User: The target is a peptidase S24/S26A/S26B/S26C domain-containing protein from Bacillales, paired with a 92-residue minibinder.

Target sequence: MKKVFLAGDAYSSRFFDLSLDDEELSLMPWIAAASYHVARFALLMQDDGLAGLGISSGDALLISDFSMEPITGRPVLVRQEGQYIVRIAKDVNPVECVFTCTNDLPPLILPSENIRITGVVSGIISEPAIHRGIDRQ

Starting binder: MSEEEKAEKNLIWFYQIFGKESAEVLLDHIIDIGVKDEEEKKKAKEKLEEIKKKKPKQKEALASFAKELFEKYKEELKEKLSPDLWNMLTKN

Predicted starting complex, target first:
């Protein structure tokens, strides 16, 4: 088992703020994950926009770096203008990128020059046991 | 525009959207699947490691190397790259 820090809350329905500074992250709450997970951090899912993939509000999304596995059909952490959103990668190409939910929200269609794909959801922990961070604020 | 020229241009884009480390991993994968000869594979891996050490213009060096690998090994890459990665590198 290894510690995976919860960097914050994730949404599929709207962009959100996130700080990925290593010092700040090490003070955050954390979950235990199997040692074979290659997660940089986790996010706590806050809506049901990915429910068609078995992701419920309250689940932990394990976020990893890009791998050689296909990303089409997988949830990804998208960054635009300093903010983030979690959506399913439907089409990622040099002209424009399409990101979807499993509900009736319209596709998010973004010029590829304006975004980054910061990470890929590599695992989901349902009903995670969350361990308290360091309370020094 | 040739597939190798598209690979150069699209590696620049890939580096921008996924980051430096992802682009390095992609080139390592391209070498692993595209270069059959073990001696040529080792030479290509060594060249990749030298490019990783370059600070200025590393992105352009990675892209130029992608073009070189496509020029030399295109048929194997076309056969072995996942459809996802092939489309990312050759779609324009």
């Amino acid at each position: 088992m290894k510690k995976v820090f919860l960097a914050g809350d994730a949404y599929s329905s709207r962009f959100f703020d996130l700080s990925l500074d290593d010092e700040e992250l090490s003070l955050m709450p954390w979950i235990a994950a199997a040692s074979y997970h290659v997660a940089r951090f986790a996010l706590l899912m806050q809506d049901d926009g990915l429910a068609g993939l078995g992701i419920s509000s309250g689940d932990a999304l394990l976020i990893s770096d890009f791998s050689m596995e296909p990303i089409t059909g997988r949830p990804v952490l998208v960054r635009q203008e300093g903010q983030y959103i979690v959506r399913i990668a439907k089409d990622v190409n040099p002209v424009e990128c399409v990101f979807t939910c499993t509900n009736d929200l319209p596709p998010l269609i973004l010029p590829s020059e304006n975004i980054r794909i910061t990470g890929v959801v590599s695992g989901i922990i349902s009903e995670p046991a969350i361990h308290r961070g360091i309370d020094r604020q | 525009m040739s597939e190798e020229e598209k690979a150069e241009k699209n590696l620049i884009w890939f580096y921008q959207i996924f980051g430096k480390e992802s682009a390095e991993v992609l080139l390592d994968h391209i070498i692993d699947i595209g270069v059959k000869d073990e001696e040529e594979k080792k030479k290509a891996k060594e060249k990749l490691e030298e490019i990783k050490k370059k600070k200025p213009k590393q992105k352009e060096a990675l892209a130029s190397f992608a073009k070189e690998l496509f020029e030399k090994y295109k048929e194997e890459l076309k056969e072995k790259l996942s459809p996802d990665l092939w489309n990312m590198l050759t779609k324009n």

What is the site like?

Model: It is mostly loops and strands. The target's Phe66, Met68, Ile71, Val92, Pro94 and Ile117 offer nonpolar surface, while Thr72, Ser112 and exposed backbone offer hydrogen bonds. All structures and effects on binding described here are computed, not measured in a laboratory.

User: With the start as the working design, what does Asn10Tyr + Phe18Ile do?

Model: The pair is predicted to impair binding severely. In the start, binder Asn10 rests on target Pro94, and binder Phe18 sits among the target's Phe66, Ile71, Val92 and Ile117. The variant cannot be placed reliably on the target, and this trial does not separate the changes.

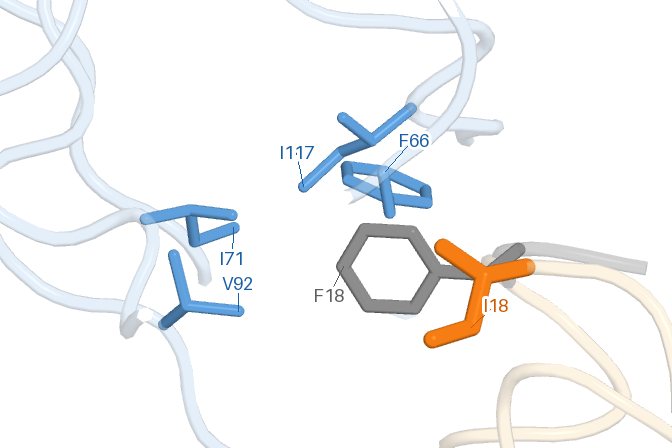
Phe18Ile, with the old side chain in gray, the new one in orange, and target Phe66, Ile71, Val92 and Ile117 in blue. In every panel, a dashed line is a polar contact in that particular model; the text counts only contacts that most of the models share.

User: What about Phe14Tyr + Ser22Val?

Model: This is predicted to be very harmful. Binder Phe14, in helix 1, and Ser22, in helix 2, both lie against target Phe66. An added hydroxyl or a branched side chain might crowd that ring, but there is no dependable pose to check.

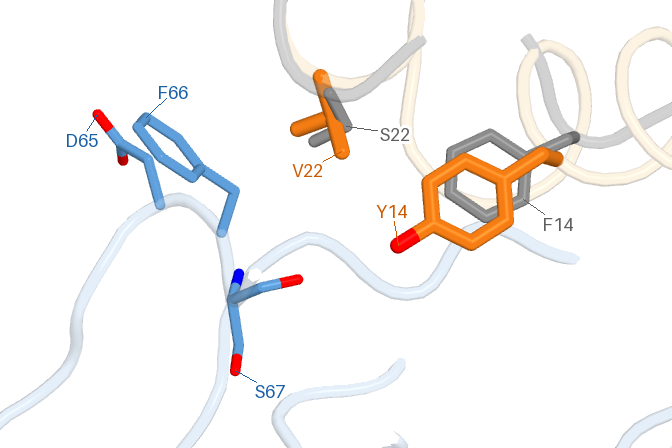
Phe14Tyr + Ser22Val beside target Asp65, Phe66 and Ser67.

User: How does Asp84Glu fare?

Model: It is predicted to improve binding and enters the working design. In binder helix 5, Asp84 touches target Pro70 and hydrogen-bonds to Thr72 and the backbone of Ile71. Glutamate keeps all of this, adding packing against target Ile71 and a hydrogen bond to the Thr72 backbone. Its extra methylene probably lets the same carboxylate settle closer to the loop.

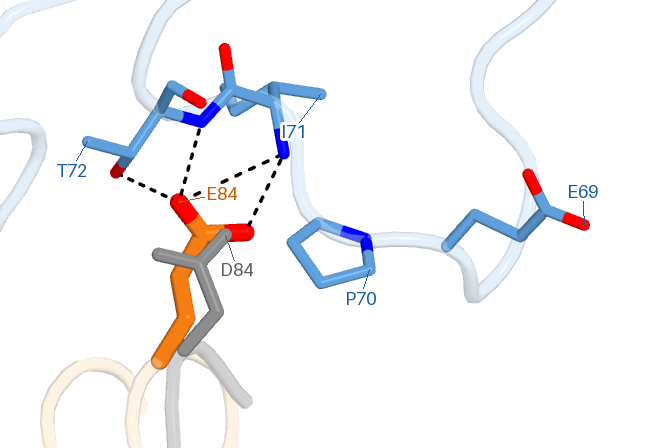
Asp84Glu with target Glu69, Pro70, Ile71 and Thr72.

User: And Ile17Tyr + Glu84Tyr?

Model: Together they are predicted to impair binding greatly, leaving no trustworthy pose. Binder Ile17 normally nestles against target Ile115 and Ile117, with a backbone hydrogen bond to the latter. Tyrosine may be too bulky there, and at binder position 84 it removes the carboxylate that engages the target loop. Either could be responsible.

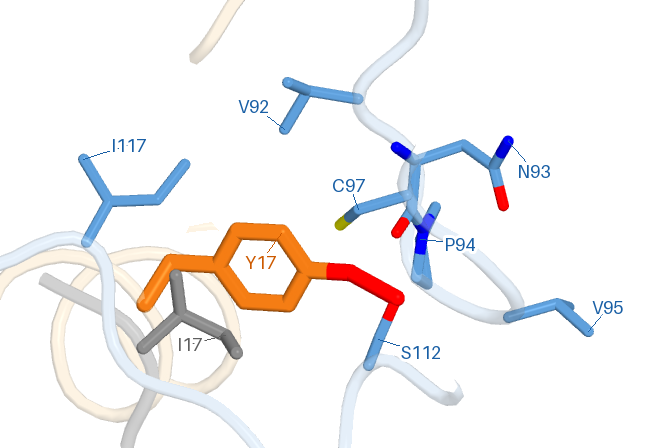
Ile17Tyr near target Val92, Pro94, Ser112 and Ile117.

User: What happens with Phe18Val alone?

Model: That change is predicted to be very harmful, and the binder's placement becomes uncertain. Valine is still hydrophobic, but it probably cannot reach from helix 1 across the target's Phe66, Ile71, Val92 and Ile117 as the phenyl ring does.

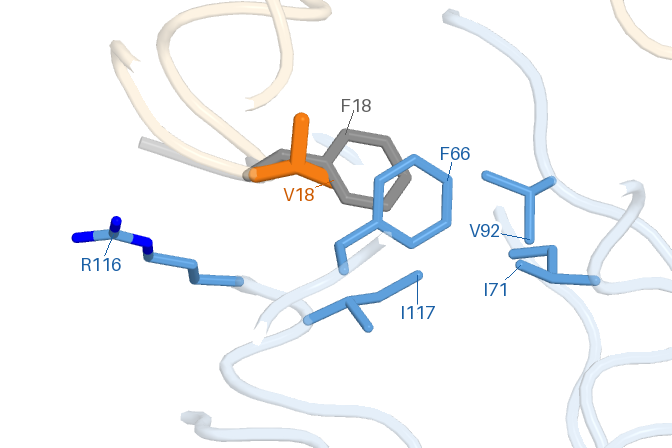
Phe18Val among target Phe66, Ile71, Val92 and Ile117.

User: What does Gly19Trp do?

Model: It is predicted to impair binding sharply. Binder Gly19 lies in the loop after helix 1 and only grazes target Arg116. The variant has no reliable pose. Glycine permits backbone angles that other residues resist, so tryptophan may distort the turn or simply lack room.

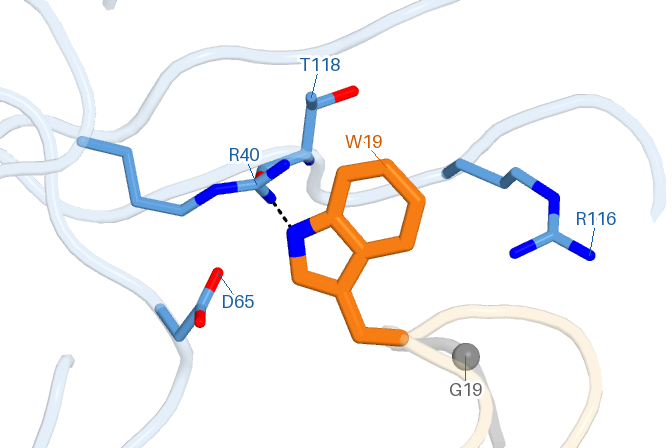
Gly19Trp with target Arg40, Asp65, Arg116 and Thr118.

User: How about Leu26Val + Lys91Ala?

Model: The combination is predicted to be harmful. In binder helix 2, Val26 keeps leucine's contact with target Met68 and adds Phe66, but neighboring binder Val25 loses its hold on Met68. Binder position 91 only skims target Pro94, before and after. Altered packing along helix 2 may be the cost, though neither change is isolated.

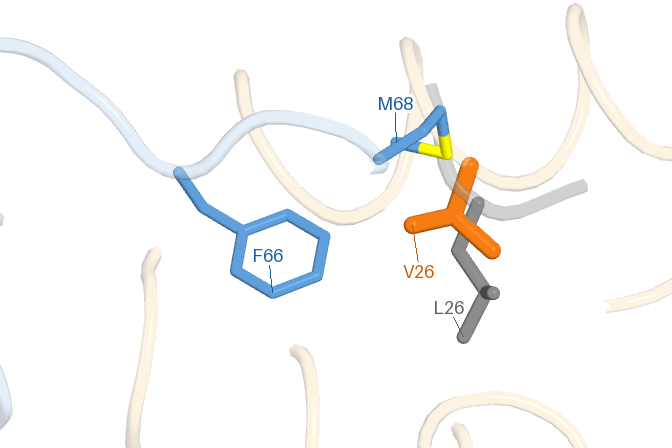
Leu26Val beside target Phe66 and Met68.

User: And Phe14Trp?

Model: Tryptophan here is predicted to impair binding. The larger ring stays on target Phe66 and reaches Met68, while binder Ser22 gains a hydrogen bond to the backbone of target Ser67. However, binder Met88 leaves target Ile71. The added bulk may shift the fit in a way that the new contacts do not repay.

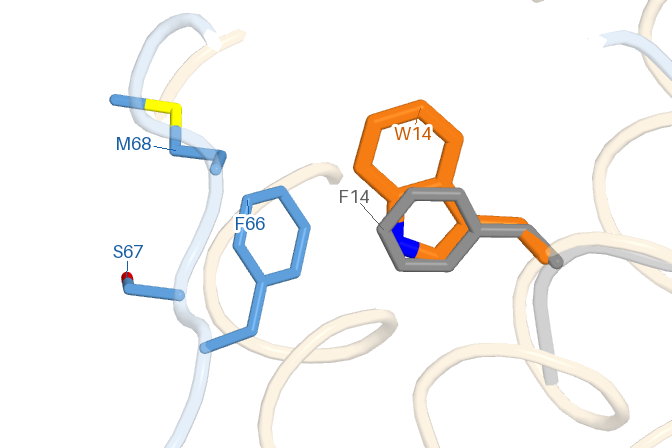
Phe14Trp with target Phe66, Ser67 and Met68.

User: What is the result for Phe18Leu?

Model: It is predicted to be highly harmful, with no convincing placement of the binder. Leucine reaches farther than valine, yet it lacks a broad, flat face. This suggests that the target's hydrophobic cluster selects for shape as well as nonpolar character.

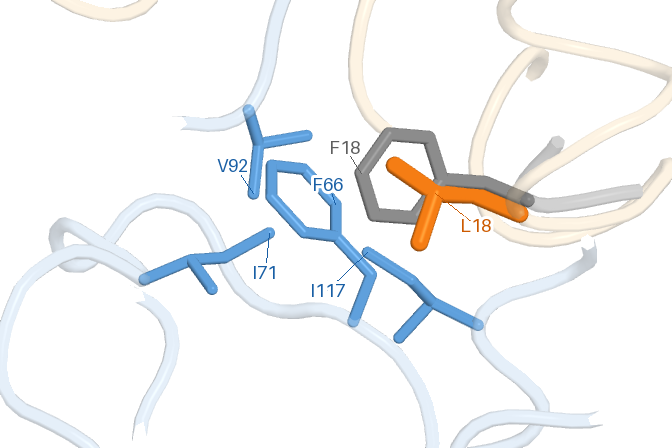
Phe18Leu among target Phe66, Ile71, Val92 and Ile117.

User: What about Gln16Leu + Ser22Tyr?

Model: These are predicted to impair binding severely. In the working design, binder Gln16 lightly brushes target Ile115 and Arg116, while binder Ser22 sits against target Phe66. Tyrosine may not fit in serine's space, but with paired changes and an unresolved pose, that remains a guess.

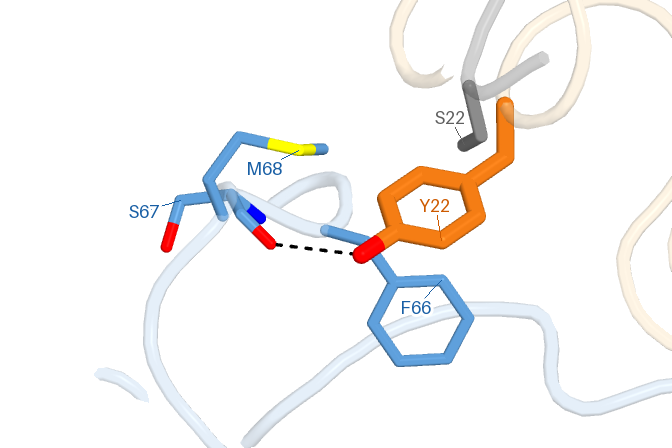
Ser22Tyr near target Phe66, Ser67 and Met68.

User: How does Phe18Arg fare?

Model: Arginine is predicted to be very harmful. It retains target Ile117 and hydrogen-bonds to the Ser67 backbone, but gives up Phe66, Ile71 and Val92. Binder Phe14 and Leu85 gain contact with target Met68, and binder Ser22 with target Ser67. Meanwhile, binder Asn10 loses target Pro94, and binder Trp13 loses target Ser112. The charged group seems to turn away from the hydrophobic cluster, rearranging the interface.

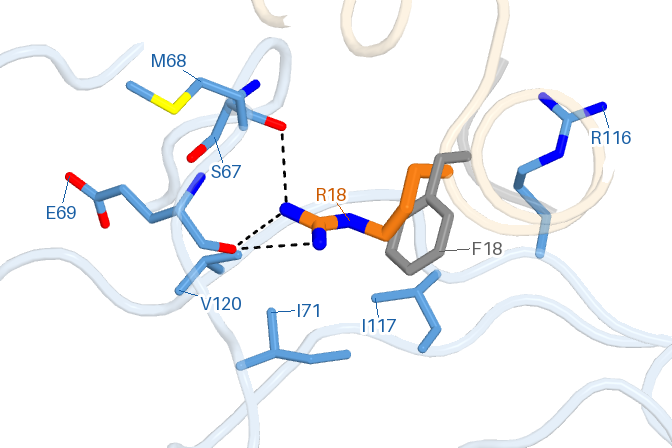
Phe18Arg with target Ser67, Met68, Ile71 and Ile117.

User: And the trial of Gln16Asn + Met88Leu?

Model: This pair is predicted to impair binding greatly. Binder Asn16 makes a backbone hydrogen bond to target Arg116, which glutamine only brushes. In helix 5, binder Met88 lies against target Ile71 and Val92, whereas leucine scarcely reaches Val92. Losing methionine's long, flexible side chain is a plausible cause, though it is not tested alone.

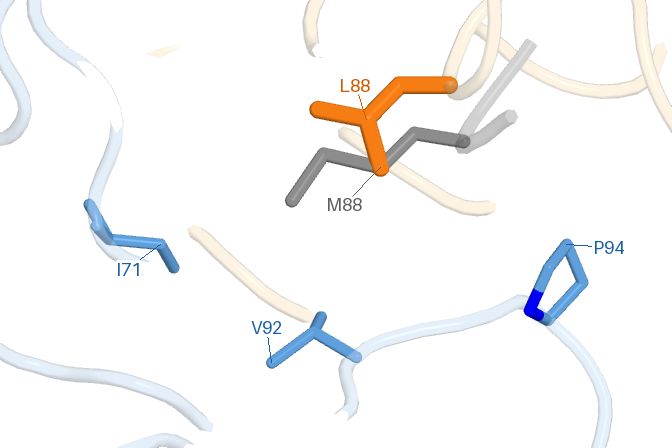
Met88Leu near target Ile71, Val92 and Pro94.

User: What does His29Val do?

Model: It is predicted to be harmless, with no clear gain, so the working design keeps histidine. Binder His29, in helix 2, leans on target Met68, which valine hardly meets. Binder Phe14 picks up that methionine, while binder Ser22 and Met88 lose target Phe66 and Ile71, respectively. Close packing from position 29 appears dispensable.

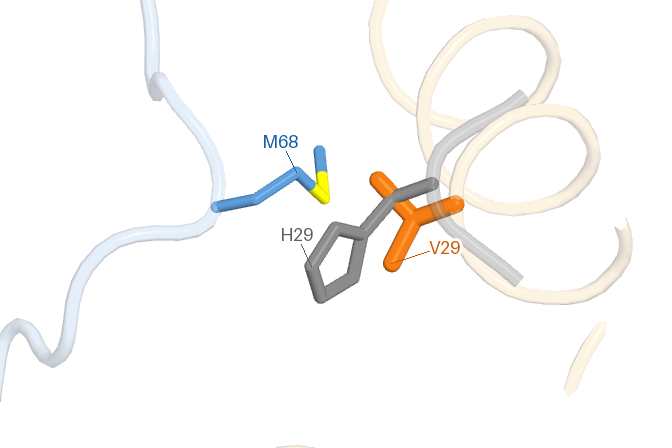
His29Val beside target Met68.

User: What about Ser22Lys?

Model: This change is predicted to impair binding. Lysine keeps the contact with target Phe66 and forms a salt bridge with Asp65, but binder Met88 slips off target Ile71. A salt bridge competing with water often gains little, and here it may not offset fitting a long side chain into serine's place.

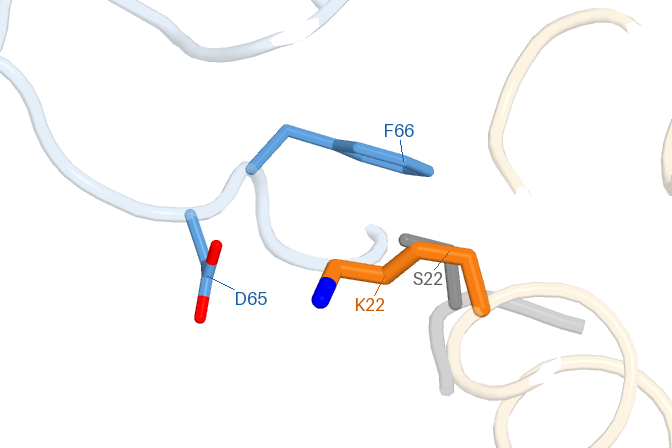
Ser22Lys with target Asp65 and Phe66.

User: How about Phe18Glu + Asn92Val?

Model: The pair is predicted to be very harmful, and no credible pose emerges. Binder Asn92, at the chain's end, has only a glancing contact with target Val95. Glutamate at binder position 18 is the likelier cause, since it would aim a charge at nonpolar surface, but the trial does not isolate it.

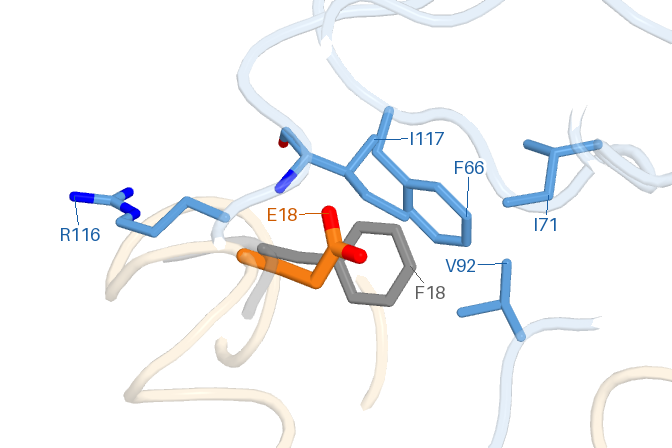
Phe18Glu, laid onto the earlier design's pose, with target Phe66, Ile71, Val92 and Ile117.

User: And His29Met?

Model: Methionine is predicted to be harmful here. It rests on target Met68 as histidine does, and binder Phe14 also gains contact with that residue. The contacts do not explain why it fares worse than histidine or valine.

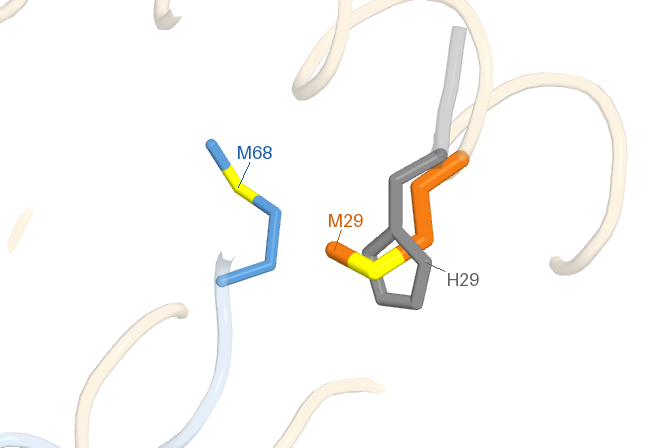
His29Met beside target Met68.

User: What happens with Val25Lys?

Model: It is predicted to improve binding and joins Glu84 in the working design. Binder Val25, in helix 2, presses against target Met68, whereas lysine only skirts Asp65, Phe66 and Met68. Packing does not account for the gain. A positive charge near target Asp65 may help, although no salt bridge is modelled.

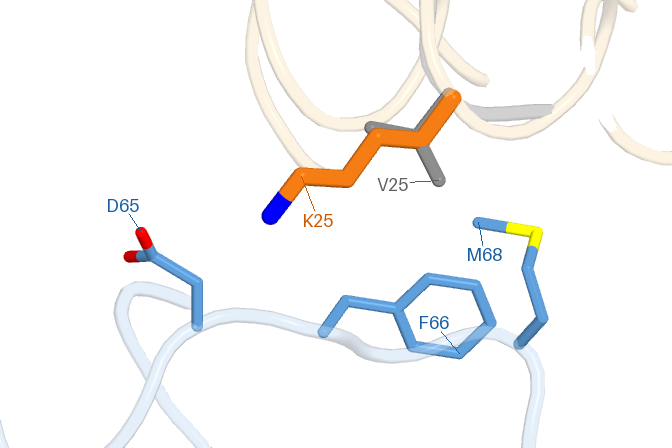
Val25Lys near target Asp65, Phe66 and Met68.

User: With Lys25 in the binder, what does Phe18Val do?

Model: Again it is predicted to impair binding severely, and the binder has no settled position. The lysine apparently cannot compensate for removing the ring from the target's hydrophobic cluster.

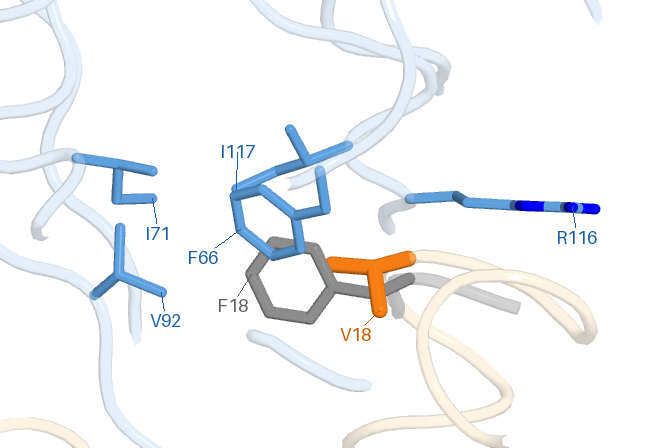
Phe18Val with target Phe66, Ile71, Val92 and Ile117.

User: What about Ser22Ala + Lys91Tyr?

Model: Together they are predicted to be helpful, and both are carried forward. Binder Ala22 keeps serine's contact with target Phe66, offering a small nonpolar surface. In the binder's terminal loop, Lys91 rests on target Asn93, while tyrosine spreads over Asn93, Pro94 and Val95. Aromatic rings often sit well against proline, which may contribute, but neither change can be credited alone. Elsewhere, binder Ile17 gains packing on target Arg116, while binder Asn10, Trp13 and Met88 lose packing on target Pro94, Ser112 and Ile71, respectively.

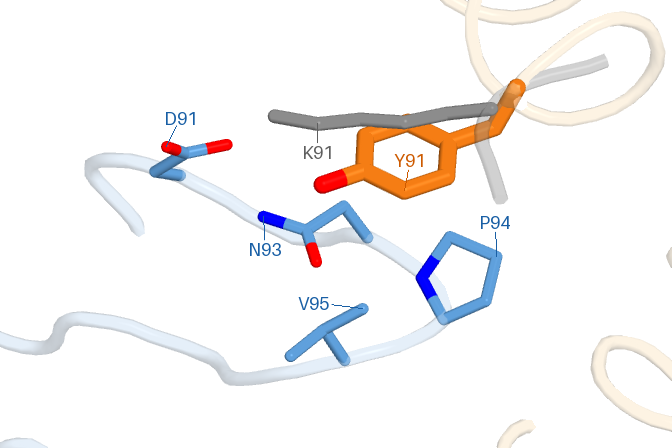
Lys91Tyr with the target's Asp91, Asn93, Pro94 and Val95.

User: Which design is best overall?

Model: The one carrying Ser22Ala + Val25Lys + Asp84Glu + Lys91Tyr. This set is predicted to improve binding greatly over the start, and the interface is modelled with confidence.

Final binder: MSEEEKAEKNLIWFYQIFGKEAAEKLLDHIIDIGVKDEEEKKKAKEKLEEIKKKKPKQKEALASFAKELFEKYKEELKEKLSPELWNMLTYN

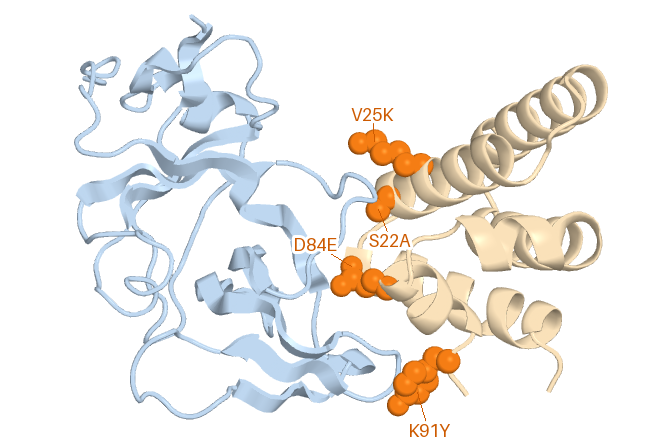
The whole final complex, with the target in pale blue, the binder in pale orange, and side chains that differ from the start as orange spheres.

User: What does this target want from a binder?

Model: The predictions favor a hydrophobic center built on binder Phe18, whose ring spans target Phe66, Ile71, Val92 and Ile117. Around it, binder Phe14 covers target Phe66, and binder Ile17 pairs its backbone with target Ile117. Binder Trp13 lies across target Val92 to Pro94 and hydrogen-bonds to Ser112, though no trial varies it.

At the edges, they favor glutamate at binder position 84 for the target's Ile71 and Thr72, and lysine at binder position 25 near target Asp65. Evidence from paired changes also supports small Ala22, aromatic Tyr91, and keeping Leu26 and Met88 in the binder. Its position 29 accepts histidine or valine more readily than methionine.

The predictions disfavor aliphatic or charged replacements for binder Phe18, tryptophan in place of Phe14 or Gly19, and probably larger side chains at position 22. Several variants add contacts yet have weaker predicted binding, so a new contact is best judged by how well the rest of the interface holds.